The target is a GNAT family N-acetyltransferase from Vibrionales.

Target sequence: MLKIKIDLHKEEISWVTEIRQLNSDILHRHILPKLQHHSYLIDFEFNERESIGTIVSGNGNTLGHFTLL

Starting antibody Fv, with VH and VL each numbered sequentially: VH: QVQLVQSGAEVKKPGASVKVSCKASGYTSKDNDIHWVRQAPGQGLEWMGRIDPEPGATKYAPRLQDRVTMTRDTSTSTVYMELSSLRSEDTAVYYCARLDDNPYSYEDYWGQGTTVTVSS VL: DVVMTQSPLSLPVTLGQPASISCKSSQSLPDYDPALYLNWFQQRPGQSPRRLIYEGSKRLSGVPDRFSGSGSGTDFTLKISRVEAEDVGVYYCMQSSPKGWTFGQGTRLEIK

Structure prediction before any mutation:
């Protein structure tokens, strides 16, 4: 199990959760329910060296970040 | 009402740096990232990178990442793009843009463009 | 890296006739329908770019309904049902994935 911290910038919320693996489907399930006023079109980019990920809209705009703990 | 207003034209020598500003004017309660796109004379559009409005995180095009820096000043609602080690190939019009993510309105804003000329 | 390839690069059209511009991506984008990351822009002479289409087929506010976008996978099309004089300019497809934006080379539309 991996622990991740998720930060959503416009919603101004942060939370910690546990996931079995770091993949798009699992991230979608944890993040989509907390988004407000955004398209459900989101994707992710992960930097393994820094253990930080970016949550990005369909237009390439930053929505938030996630971090492996 | 909302506008992106860019700084004026620049003429630079090879090896110098240029810093272009992009100021948001008008009311907005929610901003998206500011993206930078350039266009060399007679050429197409080239994405340079983005900066988010908070906390100011950046992503740069790989071809430019060693020479481009984007910063912001939240007190003035201004974003800056600085390109160093200028070459003649960097002669272009530089645009800032904000694309909307709101599925109900989708309002985009583009700056007027800033011409940068690099000549020996 | 994703490469966006447009054809034709030059498109002379008679007023009132239809126009069609093709855009092909070098690879399919993320797990969802790649059309959802596909945009079309218009740049009139001397002006900043303007987005016409987002999510492959959806028009932005104020864009005339004679403009339509379609396609999926790696093949996308912008159509203008009846070309008007104000449509002169360069049209770009653009892919907006998390790795950044990638534009096609542009298609110059001119009136014959």

All structures and binding changes described here come from computer prediction, not from laboratory measurement.

## Round 1: VH 33

True or false: mutating VH aspartate 33 to phenylalanine weakens binding.

Prediction: True, it becomes far weaker. VH Asp33 rests against target Asn61 and Thr62 and hydrogen-bonds to both the backbone and side chain of Thr62. The variant cannot be placed reliably on the target, perhaps because the bulky ring can make neither bond. The starting design remains the reference, the best so far.

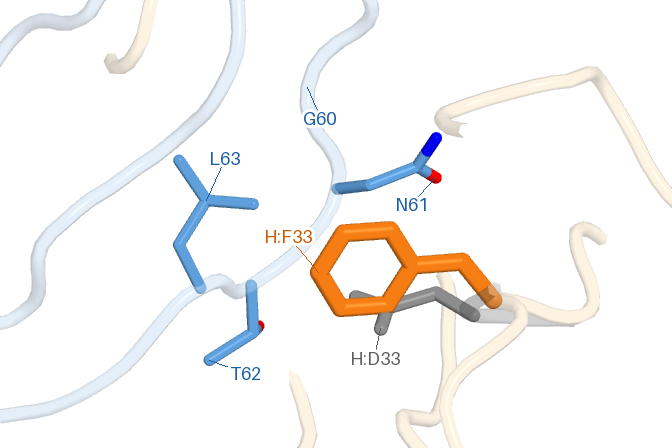
VH aspartate 33 to phenylalanine, overlaid on the reference pose, with the old side chain gray, the new one orange and target Gly60 to Leu63 blue. The close-ups each come from a single predicted structure, whose polar contacts are dashed; the text follows the consensus of the predictions, so the two can differ.

## Round 2: VH 52 and 104

What is the verdict on VH aspartate 52 to glutamate together with VH tyrosine 104 to asparagine?

Prediction: Beneficial. VH Asp52 simply lies against target Thr62, whereas Glu52 adds hydrogen bonds to target Thr62 and His65, although the VH Glu54 backbone loses its bond to target His9. Neither residue at VH 104 makes a lasting contact. Glutamate's longer reach is a plausible cause, but the two mutations are not tested separately. Both enter the reference.

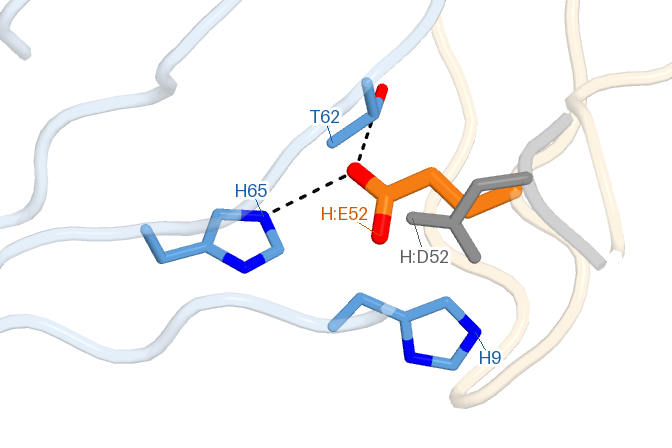
VH aspartate 52 to glutamate, with target His9, Thr62 and His65.

## Round 3: VL 39

Judge the VL asparagine 39 to arginine variant: does binding drop?

Prediction: No, it climbs. VL Asn39 only grazes target Asn59, while Arg39 hydrogen-bonds to it and to the backbone of target Gly58. VL Ser96 also gains a bond to the target Gly60 backbone. A long hydrogen-bond donor seems to bridge a gap to this target loop. The mutation is kept.

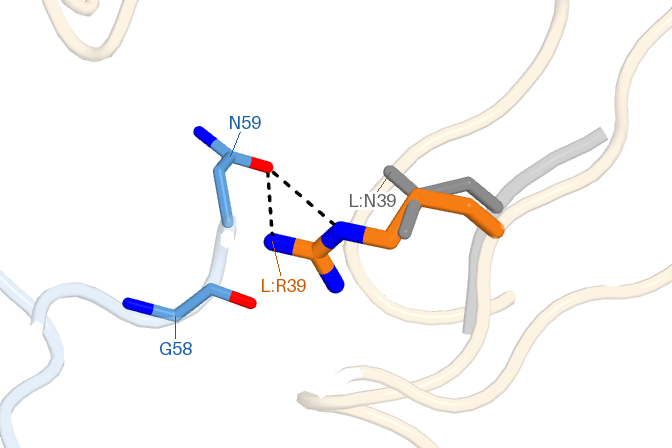
VL asparagine 39 to arginine, with target Gly58 and Asn59.

## Round 4: VH 50 and 52

What affinity change is expected from VH arginine 50 to glutamate plus VH glutamate 52 to histidine?

Prediction: A large decrease. Either residue at VH 50 only brushes the target. VH His52 sits against target His9 and Thr62 and bonds to the Thr62 backbone, but lacks glutamate's bond to target His65. VH Lys30 and Asn32 also lose their packing against target Glu12 and Asn61, respectively. Either change of charge could be responsible, and neither mutation is kept.

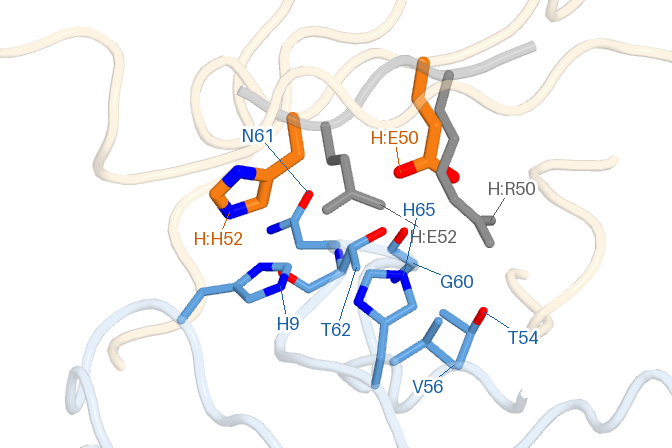
VH arginine 50 to glutamate and glutamate 52 to histidine, with target residues including His9, Gly60, Thr62 and His65.

## Round 5: VH 52

Is VH glutamate 52 to glutamine any cause for concern?

Prediction: Yes, binding is expected to worsen sharply. VH Gln52 touches and hydrogen-bonds to target Thr62, but the bond to target His65 is gone, as is the packing of VH Asn32 against target Asn61. Glutamine is nearly the same size as glutamate, which suggests that the negative charge matters here. The reference keeps glutamate.

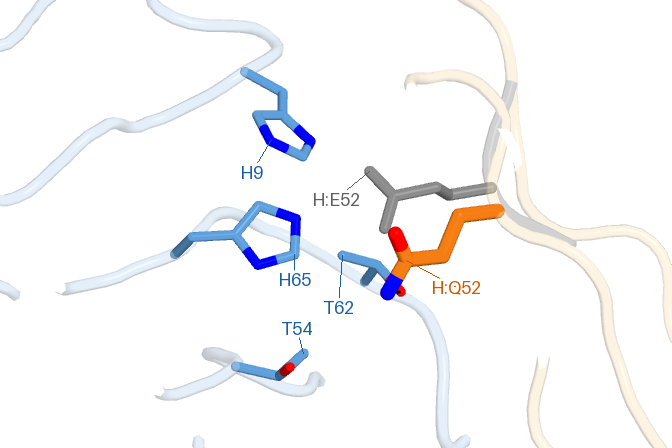
VH glutamate 52 to glutamine, with target His9, Thr54, Thr62 and His65.

## Round 6: VL 101

True or false: mutating VL tryptophan 101 to arginine weakens binding.

Prediction: True, and by a wide margin. VL Trp101 hydrogen-bonds to the backbone of target Asn59, whereas arginine only skims the surface. VH Arg50 gains a salt bridge to target Glu45, but VH Lys30 loses one to target Glu12. The rigid ring may hold its donor in place as a flexible side chain cannot. Tryptophan stays.

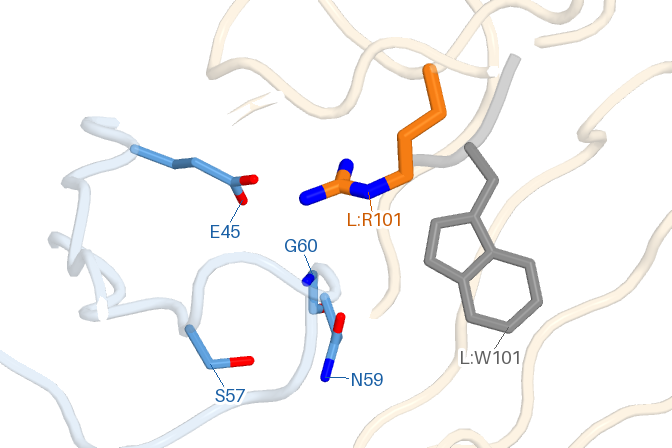
VL tryptophan 101 to arginine, with target Glu45, Ser57, Asn59 and Gly60.

## Round 7: VH 55

What is the verdict on VH proline 55 to tyrosine?

Prediction: Beneficial. VH Pro55, in CDR-H2, has no stable contact with the target, while Tyr55 lies against target His9. VH Glu52 now also meets His9, bonding to it instead of target His65. The aromatic ring probably offers the histidine a broad surface that proline cannot. This variant becomes the reference.

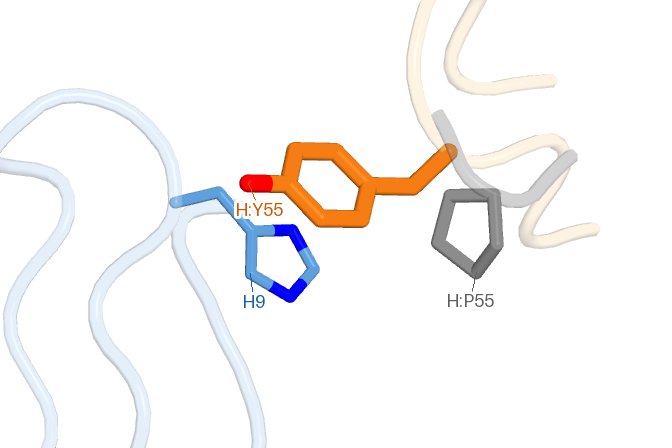
VH proline 55 to tyrosine, with target His9.

## Round 8: VH 33 and VL 32

Judge VH aspartate 33 to glycine combined with VL tyrosine 32 to arginine: does binding drop?

Prediction: Yes, it drops steeply. VH Gly33 has no side chain to bond with target Thr62, and its backbone bonds to target Gly60 and Asn61 in a shifted pose. VL Tyr32 touches and hydrogen-bonds to target His28, whereas Arg32 merely grazes target Leu32 and Tyr40. Losing the aspartate may let the antibody slip, though this round cannot separate the two effects. Both mutations are discarded.

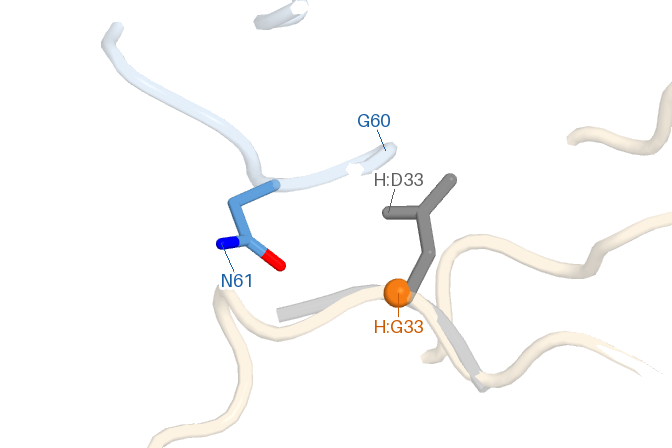
VH aspartate 33 to glycine, with the reference binder overlaid on the new pose beside target Gly60 and Asn61.

## Round 9: VH 33 and 101

What affinity change is expected from VH aspartate 33 to serine plus VH aspartate 101 to arginine?

Prediction: A large decrease. In the reference, VH Asp33 holds target Thr62, and VH Asp101 hydrogen-bonds to target Ser57, Asn59 and Asn61. The variant has no dependable pose, so its contacts are unknown. Serine may be too short, or arginine too large and oppositely charged, to sustain this network. The reference is unchanged.

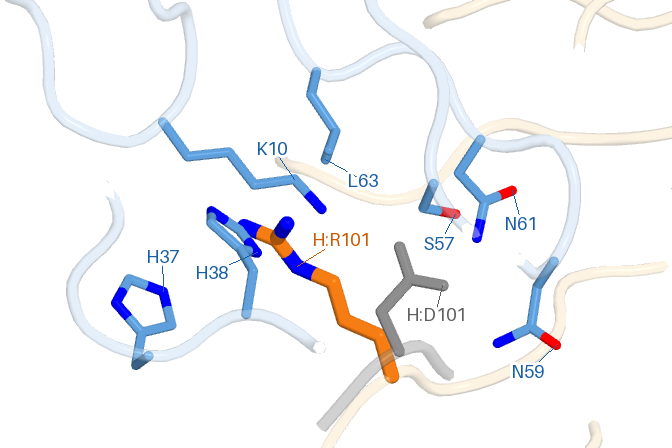
VH aspartate 101 to arginine, overlaid on the reference pose, with target residues including Ser57, Asn59 and Asn61.

## Round 10: VH 52 and 101

Should pairing VH glutamate 52 to arginine with VH aspartate 101 to asparagine worry a designer?

Prediction: Yes, modelled binding is far worse. VH Glu52, which meets target His9 and Thr62, has its charge reversed, while VH Asp101, beside target Ser57, Asn59 and Asn61, is neutralized. No trustworthy placement emerges, so the importance of either acid can only be inferred. Neither mutation is carried forward.

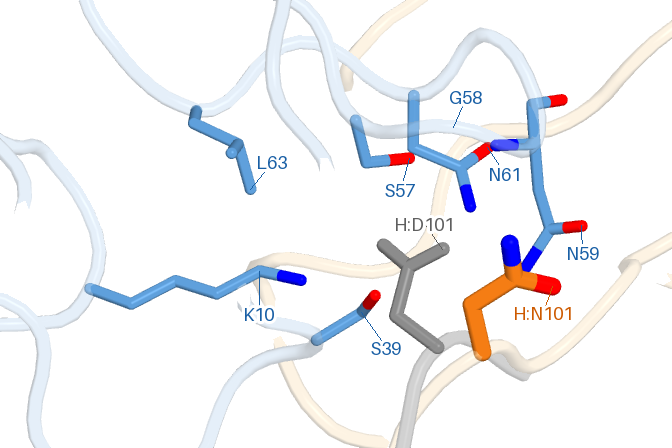
VH aspartate 101 to asparagine, overlaid on the reference pose, with target residues including Lys10, Ser57, Asn59 and Asn61.

## Round 11: VH 50

True or false: mutating VH arginine 50 to serine weakens binding.

Prediction: True, it becomes weaker. VH Arg50 lightly touches target Thr54, Val56, Gly60 and Thr62, and serine makes no steady contact. VH Lys59 also trades its salt bridge with target Glu45 for a bond to the target Gly60 backbone. Arginine may therefore help partly by positioning its neighbors, and it stays in the reference.

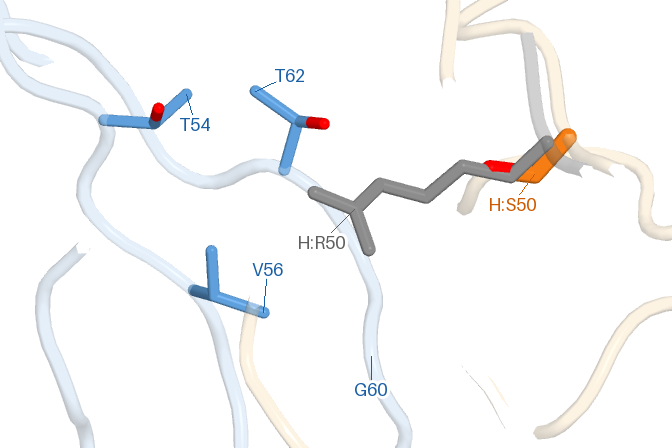
VH arginine 50 to serine, with target Thr54, Val56, Gly60 and Thr62.

## Round 12: VH 99

What is the verdict on VH leucine 99 to asparagine?

Prediction: Strongly detrimental. Both residues bond to target Asn61 through their backbone, so direct contact does not explain the result. Although some new contacts form elsewhere, VH His35, VL Ser96 and VL Trp101 lose bonds to target Asn61, Gly60 and Asn59, respectively. Leucine's hydrophobic side chain may brace the binding site. The mutation is dropped.

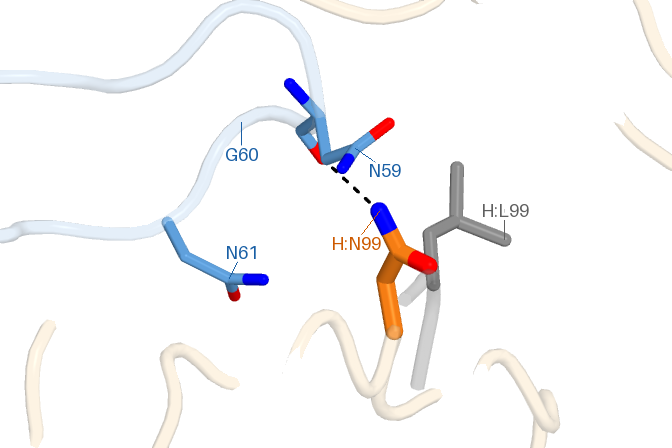
VH leucine 99 to asparagine, with target Asn59, Gly60 and Asn61.

## Round 13: VH 57

Judge the VH alanine 57 to tyrosine variant: does binding drop?

Prediction: No, it holds about steady. VH Ala57 has no persistent target contact, while Tyr57 settles against target His9 and His65. The contacts do not reveal why this added packing brings no clear benefit. The reference keeps alanine.

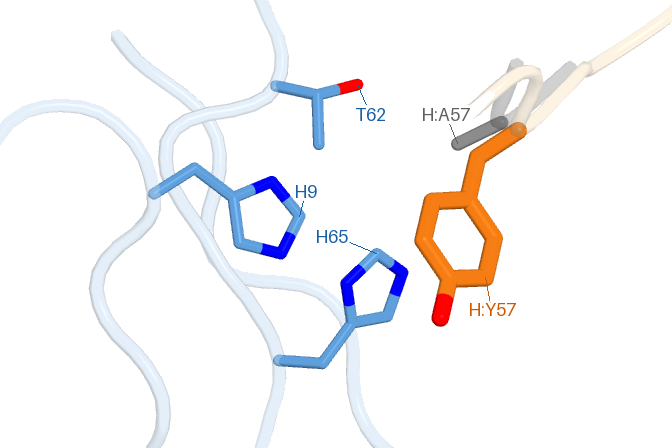
VH alanine 57 to tyrosine, with target His9, Thr62 and His65.

## Round 14: VH 33 and 99

What affinity change is expected from VH aspartate 33 to histidine plus VH leucine 99 to histidine?

Prediction: A large decrease. Both original residues contact target Asn61, and VH Asp33 also bonds to target Thr62. The variant cannot be positioned with confidence. Two rings may crowd this loop, though the share of each is unknown. The reference stands.

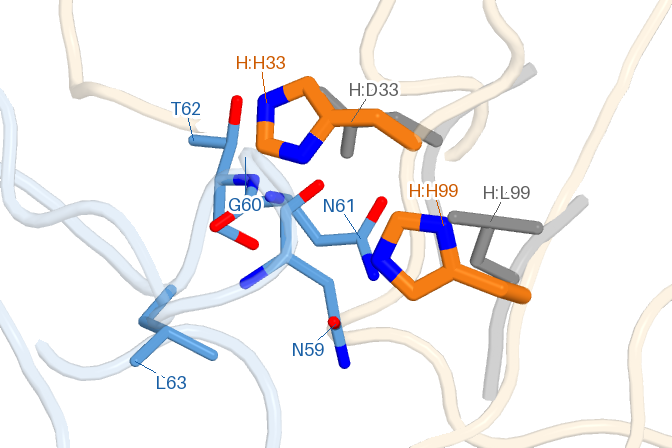
VH aspartate 33 to histidine and leucine 99 to histidine, overlaid on the reference pose, with target Asn59 to Leu63.

## Round 15: VL 32

Is there reason to worry about VL tyrosine 32 to threonine?

Prediction: No, it seems to leave binding alone. The smaller VL Thr32 gives up tyrosine's hydrogen bond and packing with target His28 and finds no lasting replacement. That contact therefore appears to contribute little. The reference keeps tyrosine.

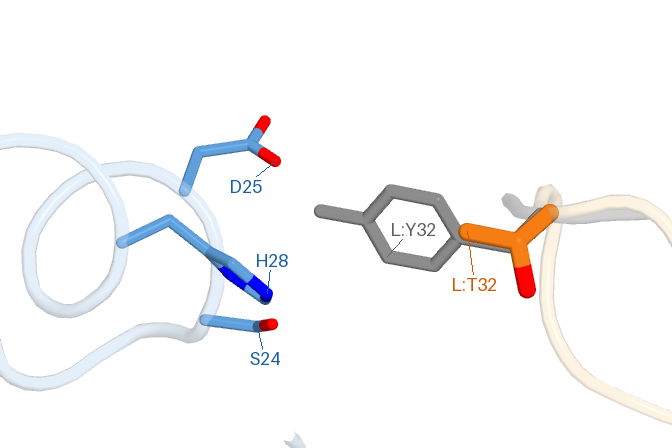
VL tyrosine 32 to threonine, with target Ser24, Asp25 and His28.

## What the predictions favor

The best design is the round 7 variant, predicted to bind far better than the start. It carries VH aspartate 52 to glutamate, VH proline 55 to tyrosine, VH tyrosine 104 to asparagine and VL asparagine 39 to arginine, and its interface is modelled with confidence.

Final sequence: VH: QVQLVQSGAEVKKPGASVKVSCKASGYTSKDNDIHWVRQAPGQGLEWMGRIEPEYGATKYAPRLQDRVTMTRDTSTSTVYMELSSLRSEDTAVYYCARLDDNPNSYEDYWGQGTTVTVSS VL: DVVMTQSPLSLPVTLGQPASISCKSSQSLPDYDPALYLRWFQQRPGQSPRRLIYEGSKRLSGVPDRFSGSGSGTDFTLKISRVEAEDVGVYYCMQSSPKGWTFGQGTRLEIK

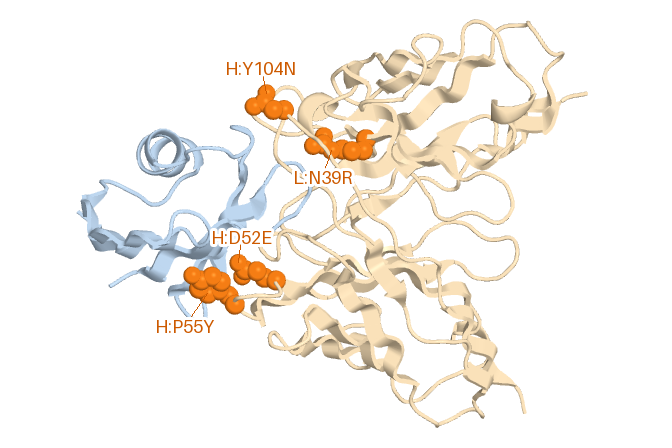
The final complex, with the target pale blue, the binder pale orange and side chains that differ from the start as orange spheres.

The predictions favor a binder that surrounds target Ser57 to Thr62 with hydrogen bonds. Short acids at VH 33 and 101, a long donor in VL Arg39 and a rigid one in VL Trp101 carry this network, joined by VH His35 and VL Arg51 and Ser96. Hydrophobic VH Leu99 and long, basic VH Arg50 appear to support it indirectly. Near target His9, glutamate is favored at VH 52 and an aromatic tyrosine at VH 55. Adding a ring at VH 57 or removing one at VL 32 matters little.

The predictions argue against phenylalanine at VH 33, serine at VH 50, glutamine at VH 52, asparagine at VH 99 and arginine at VL 101. Every variant that removes the acid at VH 33, 52 or 101 fares far worse, although the evidence for VH 101 comes only from paired mutations.